# Changing a minibinder against a DUF4843 protein

The target is a DUF4843 domain-containing protein from Sphingobacteriaceae.

Target sequence: MKKRTIYGLLALLLILGCKEDERLMFEDEASVYFGAQLNNGGFYSLDSLNYSFAFEPEEVEQDTFYVYCRITGLAADHDRRINFVADEGNDAKSGYHYEILNPLIPAGQYGNDIAIVLYRQPGLRDSLVTALLRIKDSEDLRAGYNDTGAQPVGRSEYTRREFKFTITDQLLKPTNWDSSWLSSFGEYSEVKIRFISSVTGYTSWGSNPLPQDRNFIVQTAYQALYNYEQENGDLIDENGNPVKFY

Starting binder: RKRRFSFEELLAAQREIYRAFRHGQFALGERAMERLFEESENPDSPLFQFFRRFMRYYYSRYYYRRR

Folding the sequences together gives this model.
Amino acid sequence: MKKRTIYGLLALLLILGCKEDERLMFEDEASVYFGAQLNNGGFYSLDSLNYSFAFEPEEVEQDTFYVYCRITGLAADHDRRINFVADEGNDAKSGYHYEILNPLIPAGQYGNDIAIVLYRQPGLRDSLVTALLRIKDSEDLRAGYNDTGAQPVGRSEYTRREFKFTITDQLLKPTNWDSSWLSSFGEYSEVKIRFISSVTGYTSWGSNPLPQDRNFIVQTAYQALYNYEQENGDLIDENGNPVKFY
Amino acid sequence: RKRRFSFEELLAAQREIYRAFRHGQFALGERAMERLFEESENPDSPLFQFFRRFMRYYYSRYYYRRR
Repeated sequence: MKKRTIYGLLALLLILGCKEDERLMFEDEASVYFGAQLNNGGFYSLDSLNYSFAFEPEEVEQDTFYVYCRITGLAADHDRRINFVADEGNDAKSGYHYEILNPLIPAGQYGNDIAIVLYRQPGLRDSLVTALLRIKDSEDLRAGYNDTGAQPVGRSEYTRREFKFTITDQLLKPTNWDSSWLSSFGEYSEVKIRFISSVTGYTSWGSNPLPQDRNFIVQTAYQALYNYEQENGDLIDENGNPVKFY
Repeated sequence: RKRRFSFEELLAAQREIYRAFRHGQFALGERAMERLFEESENPDSPLFQFFRRFMRYYYSRYYYRRR
């Protein structure tokens, strides 16, 4: 082959390679979905993120949590936008109760922790507000396929295009206390839940952590209460009773 | 100089450190942990070993997430 023929063939292969890559990208367009959520106090979330400012000092006026998103397909050489759409029925208001920061997958990345800022609005002392976020198509990324994921028997399909979170400044008995925690911690009290939360870092009550994180929470709380009692005597709840785990 | 940490002092330090990890400030969190171990009169006490085990578990959850 002559040098001119070789260069022409190489140029043609580069052109064909670019077309093939472009065609593959069209036929297998990248999509984005919610991944496993790890920023819930260092614990995996099974169902939802429930945030309460009541576990924070009074001077805290805002906090940030992170929602993990991933793509299918190849990383790109540019940032790709994620289209989050708030459900019409949400009573949590973007720009008032929360704000989503930089909803994108960065260049070269296959996922990102999307920061959501929560604001300690005065009305939260008397209410709990809910946001359901849905991923819709953007110019850069299709909404991911709904996937059931691993779910306990008898649960409804887990969607990977939706994320639900709650915001409050109340300390309420978790709706799942009697079904999920009573056997490990005994009857609810406010001092008891504050103690468990402070020593474990777990605060997303009302949802169930993964089994390994549940075991860590229970063991840690048991050890912490023992250590507290060795130094201080009984931990006394709001009713004058010693805090006991059973 | 070394000193004894109370239960409440270790909880306060724990909160500061895991908040640093939550926000991706791993170097700050690691330095704060190291200072606690260096300052502790009794780092092998049951209370301090509880703190160490918690921080190790908590750190691994955030650190591997951010990699």

All structures and binding effects here are computed rather than measured, and may be mistaken.

1. Per the model, F54N+Y57F probably enhanced recognition of the target greatly. In the binder's third helix, Phe54 had rested against target Thr200 and Phe216, whereas the smaller, polar Asn54 only grazed that surface. Phe57 kept the ring packing against target Phe43 and Phe216 but, lacking a hydroxyl, lost the hydrogen bond to Asp213. Binder Arg22 and His23 gained contacts with target Thr64. The local losses did not explain the gain, and neither change was isolated. This variant became the baseline.

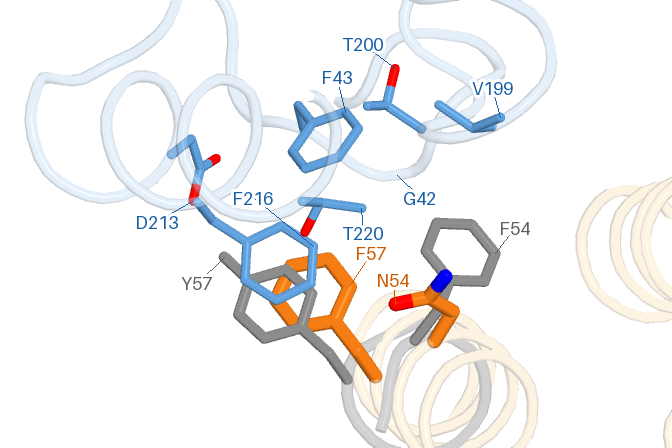
F54N+Y57F near target Phe43, Thr200, Asp213 and Phe216, with old side chains gray, new ones orange and target residues blue. Throughout, dashed lines are the polar contacts of just the one model drawn; only those that persist from model to model count as bonds in the text.

2. Status of H23E+F57L+R66M: predicted affinity fell far below the baseline. Binder position 23, in the first helix, lost its hold on target Thr64 and Tyr66, and neutral Met66 could not keep the salt bridge to target Asp113. The binder docked differently, with Leu57 against target Ser204 instead of Phe43 and Phe216. Weakening three separate attachments may have allowed the move.

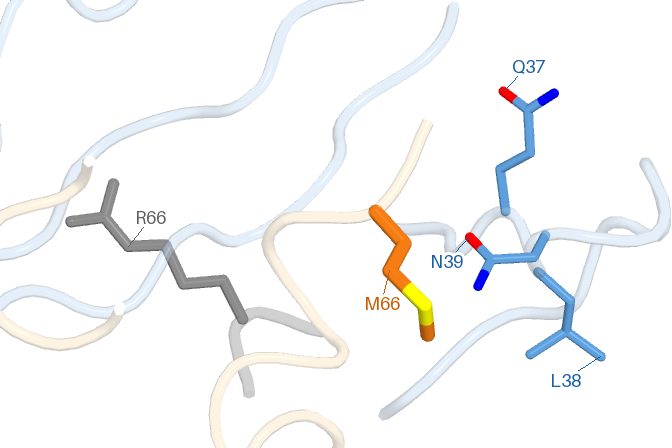
R66M near target Gln37, Leu38 and Asn39, with the old binder overlaid on the new pose.

3. The computed verdict on R61H+Y64R was strongly detrimental. In the third helix, Arg61 had contacted target Gly42 and Tyr44 and formed a salt bridge with Asp213. Shorter and mostly neutral, His61 offered only a hydrogen bond to that aspartate, and binder Arg65 also lost its salt bridge. Position 64 made no lasting contact either way, so R61H was the likelier cause.

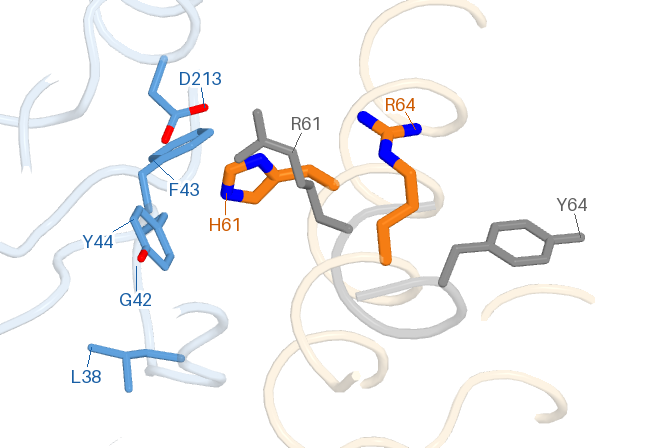
R61H+Y64R with target Gly42, Tyr44 and Asp213.

4. With F7Y+F57W+Y58F, the modelled complex seemed far more loosely bound. Phe7, in the first helix, had nestled among target Phe195, Val199, Ala224, Asn227 and Tyr228, while binder Tyr58 lay against target Gly41. A hydroxyl may have suited the largely nonpolar site of Phe7 poorly, or Trp57 may have been too bulky, but no reliable docking emerged to check either idea.

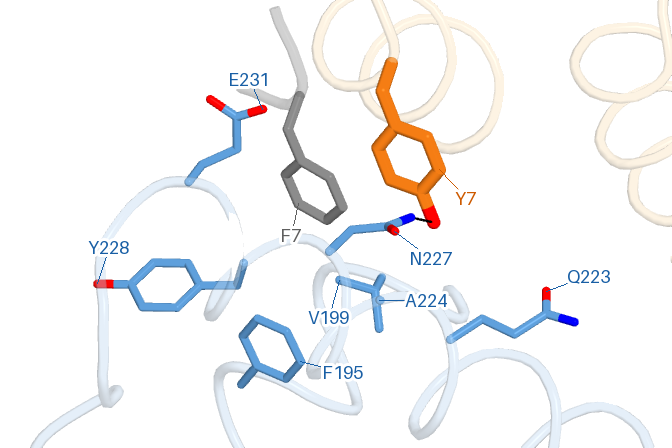
F7Y among target Phe195, Val199, Ala224 and Tyr228.

5. Following R53E+F57P+R65K, the target was predicted to be bound much worse than by the baseline. Binder Arg53 had hydrogen-bonded to target Gln223, and binder Arg65 had paired with target Asp113. The variant could not be placed with confidence. Proline was a plausible culprit, since it removed an aromatic ring and tends to break helices.

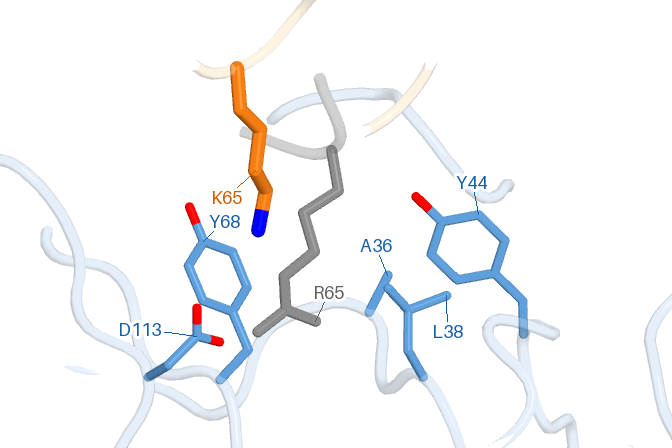
R65K overlaid on the earlier pose, near target Leu38, Tyr68 and Asp113.

6. Per the model, S6H+H23L+Y62I probably impaired recognition severely. His6, in a binder loop, gained a hydrogen bond to target Glu231, but Leu23 lost the one to target Tyr66. Binder Tyr62 had hydrogen-bonded to the target backbone at Asn39, Asn40 and Gly42, whereas Ile62 held nothing steadily, and the binder shifted. One new bond apparently could not offset those that the nonpolar side chains gave up.

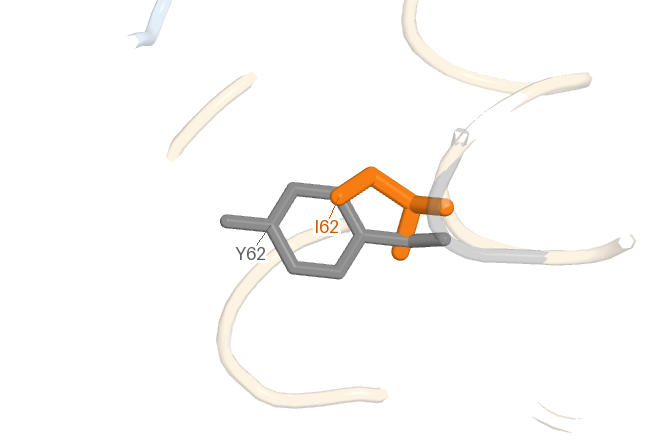
Y62I, with the old binder overlaid on the new pose.

7. Status of L11Y+R15E+L47P: expected affinity was greatly diminished versus the baseline. Binder Leu11 had packed against target Ser198 and Val199, and binder Leu47 against target Asn227, while Arg15 made little contact. The new placement was uncertain. Tyrosine may have crowded a site suited to leucine, or proline may have disturbed the third helix.

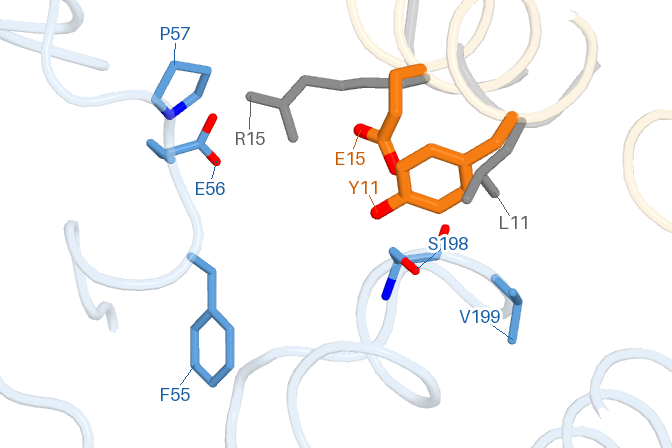
L11Y+R15E overlaid on the earlier pose, near target Glu56, Pro57, Ser198 and Val199.

8. F7I+N54Y+F57L was judged highly detrimental to predicted binding. It removed the well-packed rings of binder Phe7 and Phe57 and added one at the lightly engaged position 54. No dependable complex resulted. The smaller aliphatic side chains perhaps failed to cover the aromatic target surfaces that phenylalanine had reached.

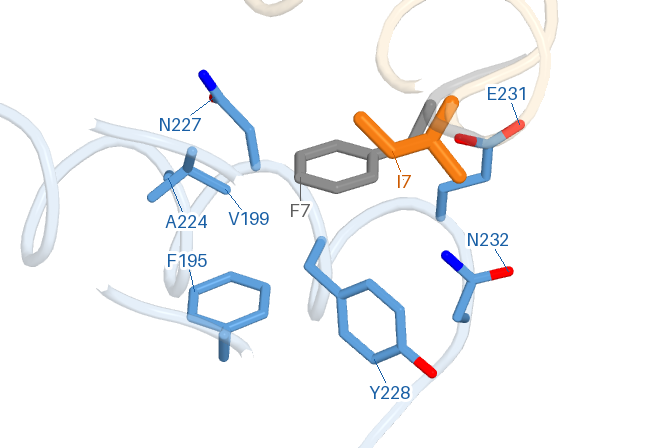
F7I overlaid on the earlier pose, among target Phe195, Val199 and Tyr228.

9. With R22E+L47F+R66K, the modelled complex seemed much looser. Binder Arg22 had formed a salt bridge with target Asp63, so glutamate probably introduced repulsion. Lys66 kept the charge that had paired with target Asp113, and Phe47 added bulk where leucine had met target Asn227. Without a trustworthy structure, their roles stayed unclear.

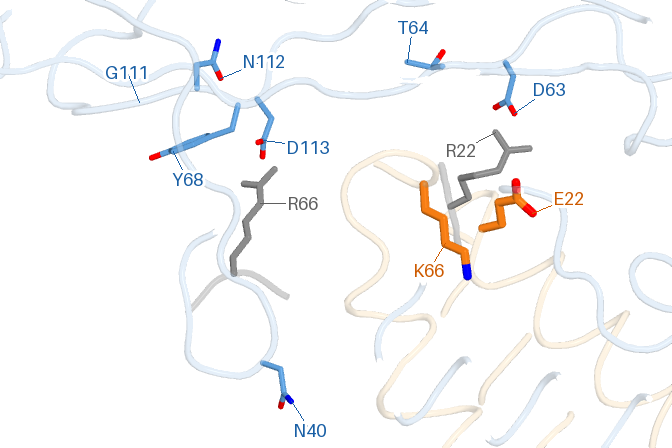
R22E+R66K with target Asp63, Thr64 and Asp113.

10. Following S6T+F57Y+R66F, the target was predicted to be bound better than by the baseline. Binder Tyr57 still packed against target Phe43 and Phe216, and with its hydroxyl restored it hydrogen-bonded to Asp213 and the Gln212 backbone. Binder position 66 traded its salt bridge for packing against target Tyr66, while Thr6, like serine, only brushed target Glu231. In the first helix, Tyr18 and Arg22 gained contacts, although bonds to target Thr64 and Tyr66 were lost. Combining packing with hydrogen bonding plausibly helped, but no single change could claim the credit. All three joined Asn54 in the new baseline.

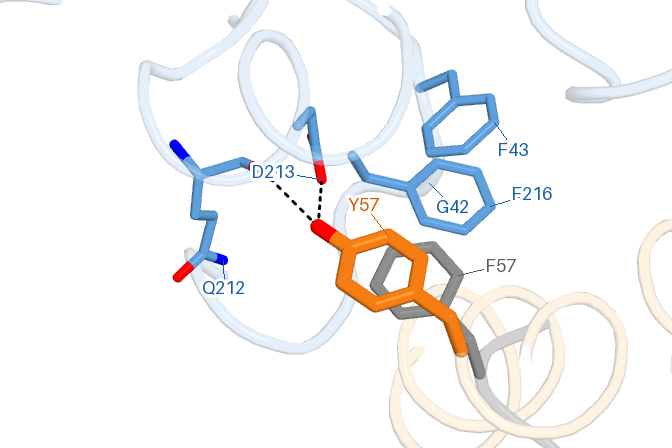
F57Y with target Phe43, Gln212, Asp213 and Phe216.

11. Per the model, F7Y+R61I probably weakened recognition sharply. Binder Arg61 had linked the target loop around Leu38 and Gly42 to Asp213, a job for which isoleucine has neither the reach nor the charge. Tyr7 again added a hydroxyl at a mostly nonpolar site. Either could have explained the failure to dock convincingly.

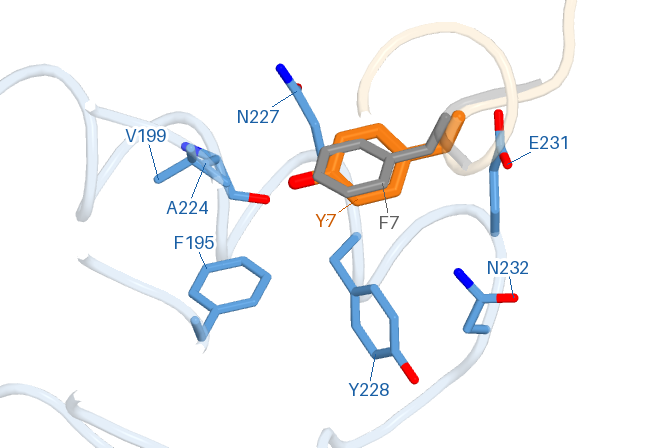
F7Y overlaid on the earlier pose, among target Phe195, Ala224 and Tyr228.

12. Status of Y62S+Y64L: computed affinity dropped far below the baseline. Near the end of the third helix, Tyr62 had lain against target Gly42, while Tyr64 only skimmed the same loop. The new arrangement was unresolved. Glycine leaves its backbone open to a flat ring, and serine was probably too small to replace that contact.

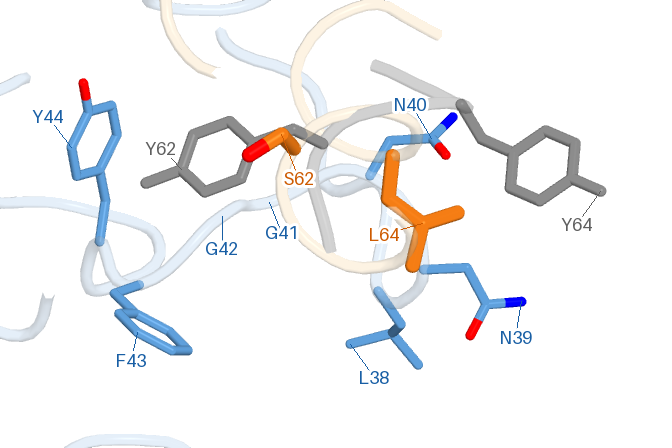
Y62S+Y64L overlaid on the earlier pose, beside the target loop from Leu38 to Tyr44.

13. The predicted effect of Y18L+Y64R+R65F was strongly detrimental. Binder Tyr18 had hydrogen-bonded to the backbone of target Val199 and covered Thr200 and Gly201, but neither Leu18 nor Arg64 kept a stable contact. Phe65 still touched target Tyr66 but lost the hydrogen bond to its backbone and the salt bridge to Asp113. New contacts from binder Tyr58 apparently did not compensate.

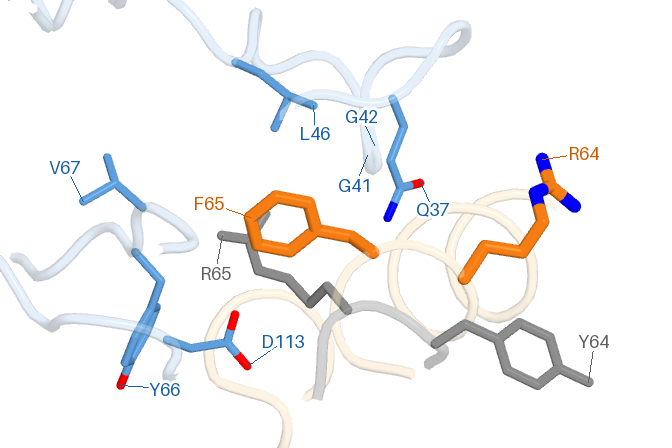
Y64R+R65F with target Gln37, Tyr66 and Asp113.

14. With F7D+R15K+Y62F, the complex seemed far less tightly bound in the model. No credible placement was found. R15K kept the charge at a marginal contact and Y62F kept a ring, so suspicion fell mainly on binder Asp7, which put a small acid where a hydrophobic ring had sat, close to target Glu231.

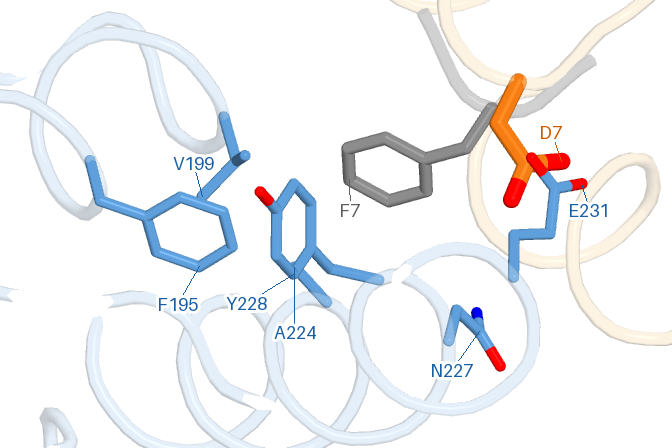
F7D overlaid on the earlier pose, near target Phe195, Tyr228 and Glu231.

15. Following H23K+L47T, the target was expected to be bound much worse than by the baseline. Lys23 turned a hydrogen bond with target Asp63 into a salt bridge, and Thr47 exchanged packing against target Asn227 for a hydrogen bond to Glu231. However, binder Phe7 lost touch with target Ala224, and binder Tyr18 lost its bond to target Val199. The new polar contacts may have come at the expense of the wider fit.

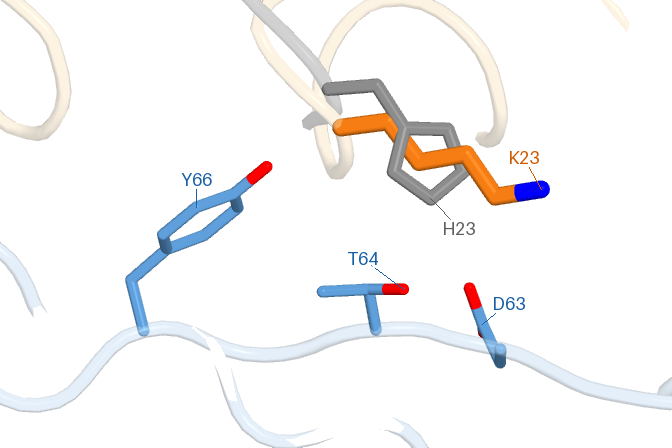
H23K with target Asp63, Thr64 and Tyr66.

16. Per the model, F7W+H23N probably impaired recognition greatly. The variant had no well-defined binding position. Tryptophan may have been too large for the space beside target Phe195 and Tyr228, and Asn23 may have missed the hydrogen bond that histidine had made to target Asp63.

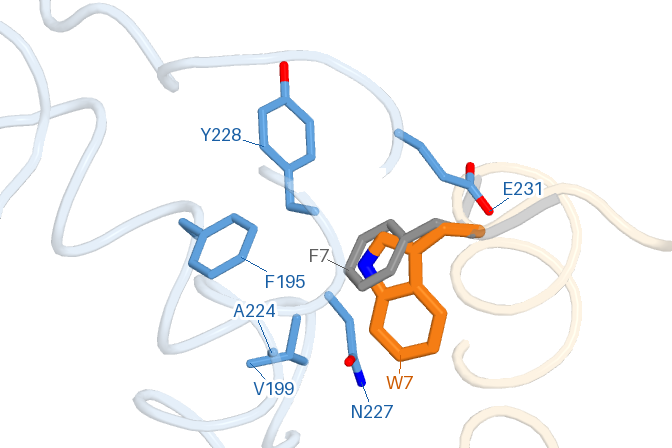
F7W overlaid on the earlier pose, among target Phe195, Ala224 and Tyr228.

17. Status of T6E+Y62Q: predicted affinity was much reduced from the baseline. Binder Thr6 had sat beside target Glu231, where another acid could be repelled, and Gln62 lacked the ring that had covered target Gly42. Both explanations remained tentative because the docking was unreliable.

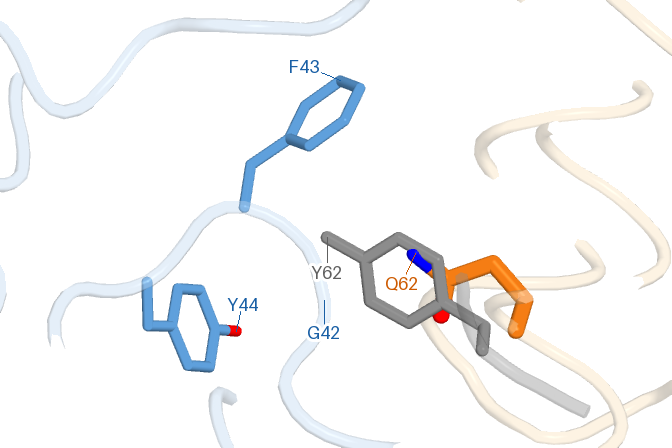
Y62Q overlaid on the earlier pose, near target Gly42, Phe43 and Tyr44.

18. The modelled verdict on F7R+Y18F+R19Y was severely detrimental. In the first helix, Arg7 brought charge to a hydrophobic site, Phe18 lacked the hydroxyl for bonding to target Val199, and Tyr19 could not keep the salt bridges to target Glu56 and Asp63. Any of these might have contributed, and the new contacts could not be established.

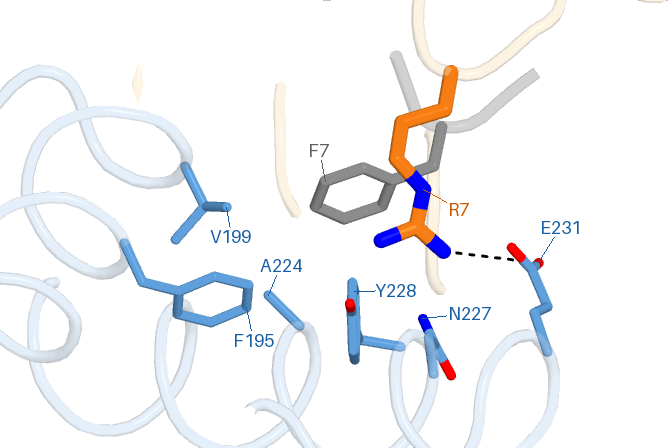
F7R with target Phe195, Tyr228 and Glu231.

The best design overall was variant 10. It carried S6T+F54N+R66F relative to the start, with position 57 returned to tyrosine. It was predicted to bind far better than the starting binder, and its interface was modelled with confidence.

Final binder: RKRRFTFEELLAAQREIYRAFRHGQFALGERAMERLFEESENPDSPLFQFFRRNMRYYYSRYYYRFR

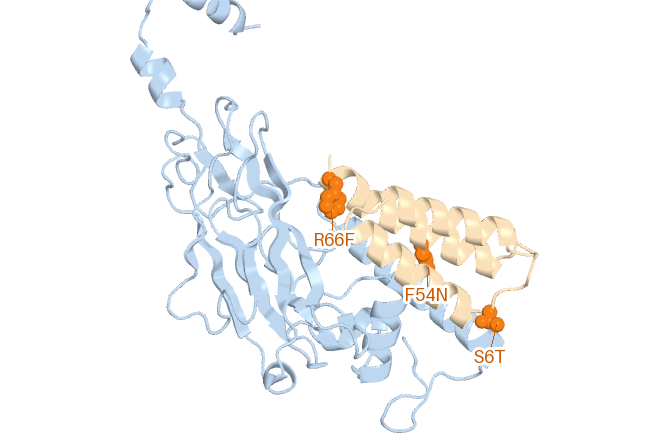
The final complex, with the target pale blue, the binder pale orange and side chains that differ from the start as orange spheres.

Because changes always came in groups, preferences at single positions are inferences. On the binder's first helix, the predictions favored phenylalanine at position 7, against target Phe195, Ala224 and Tyr228; every variant that replaced it fared far worse. They also favored keeping nonpolar Leu11 and hydrogen-bonding Tyr18 near target Val199, with positive Arg19 and Arg22 facing target Glu56 and Asp63, and His23 alongside.

On the third helix, they favored nonpolar Leu47 and a phenylalanine or tyrosine at 57 against target Phe43 and Phe216, with tyrosine adding hydrogen bonds. Long, positive Arg61 and Arg65 reached target Asp213 and Asp113, and binder Tyr62 covered target Gly42. Small, polar Asn54 and aromatic Phe66 each accompanied a predicted gain, while binder Gln14 and Phe50 made contacts but were never varied. The predictions argued against proline in this helix, acids facing the target's acids, and giving up established packing for a new polar contact.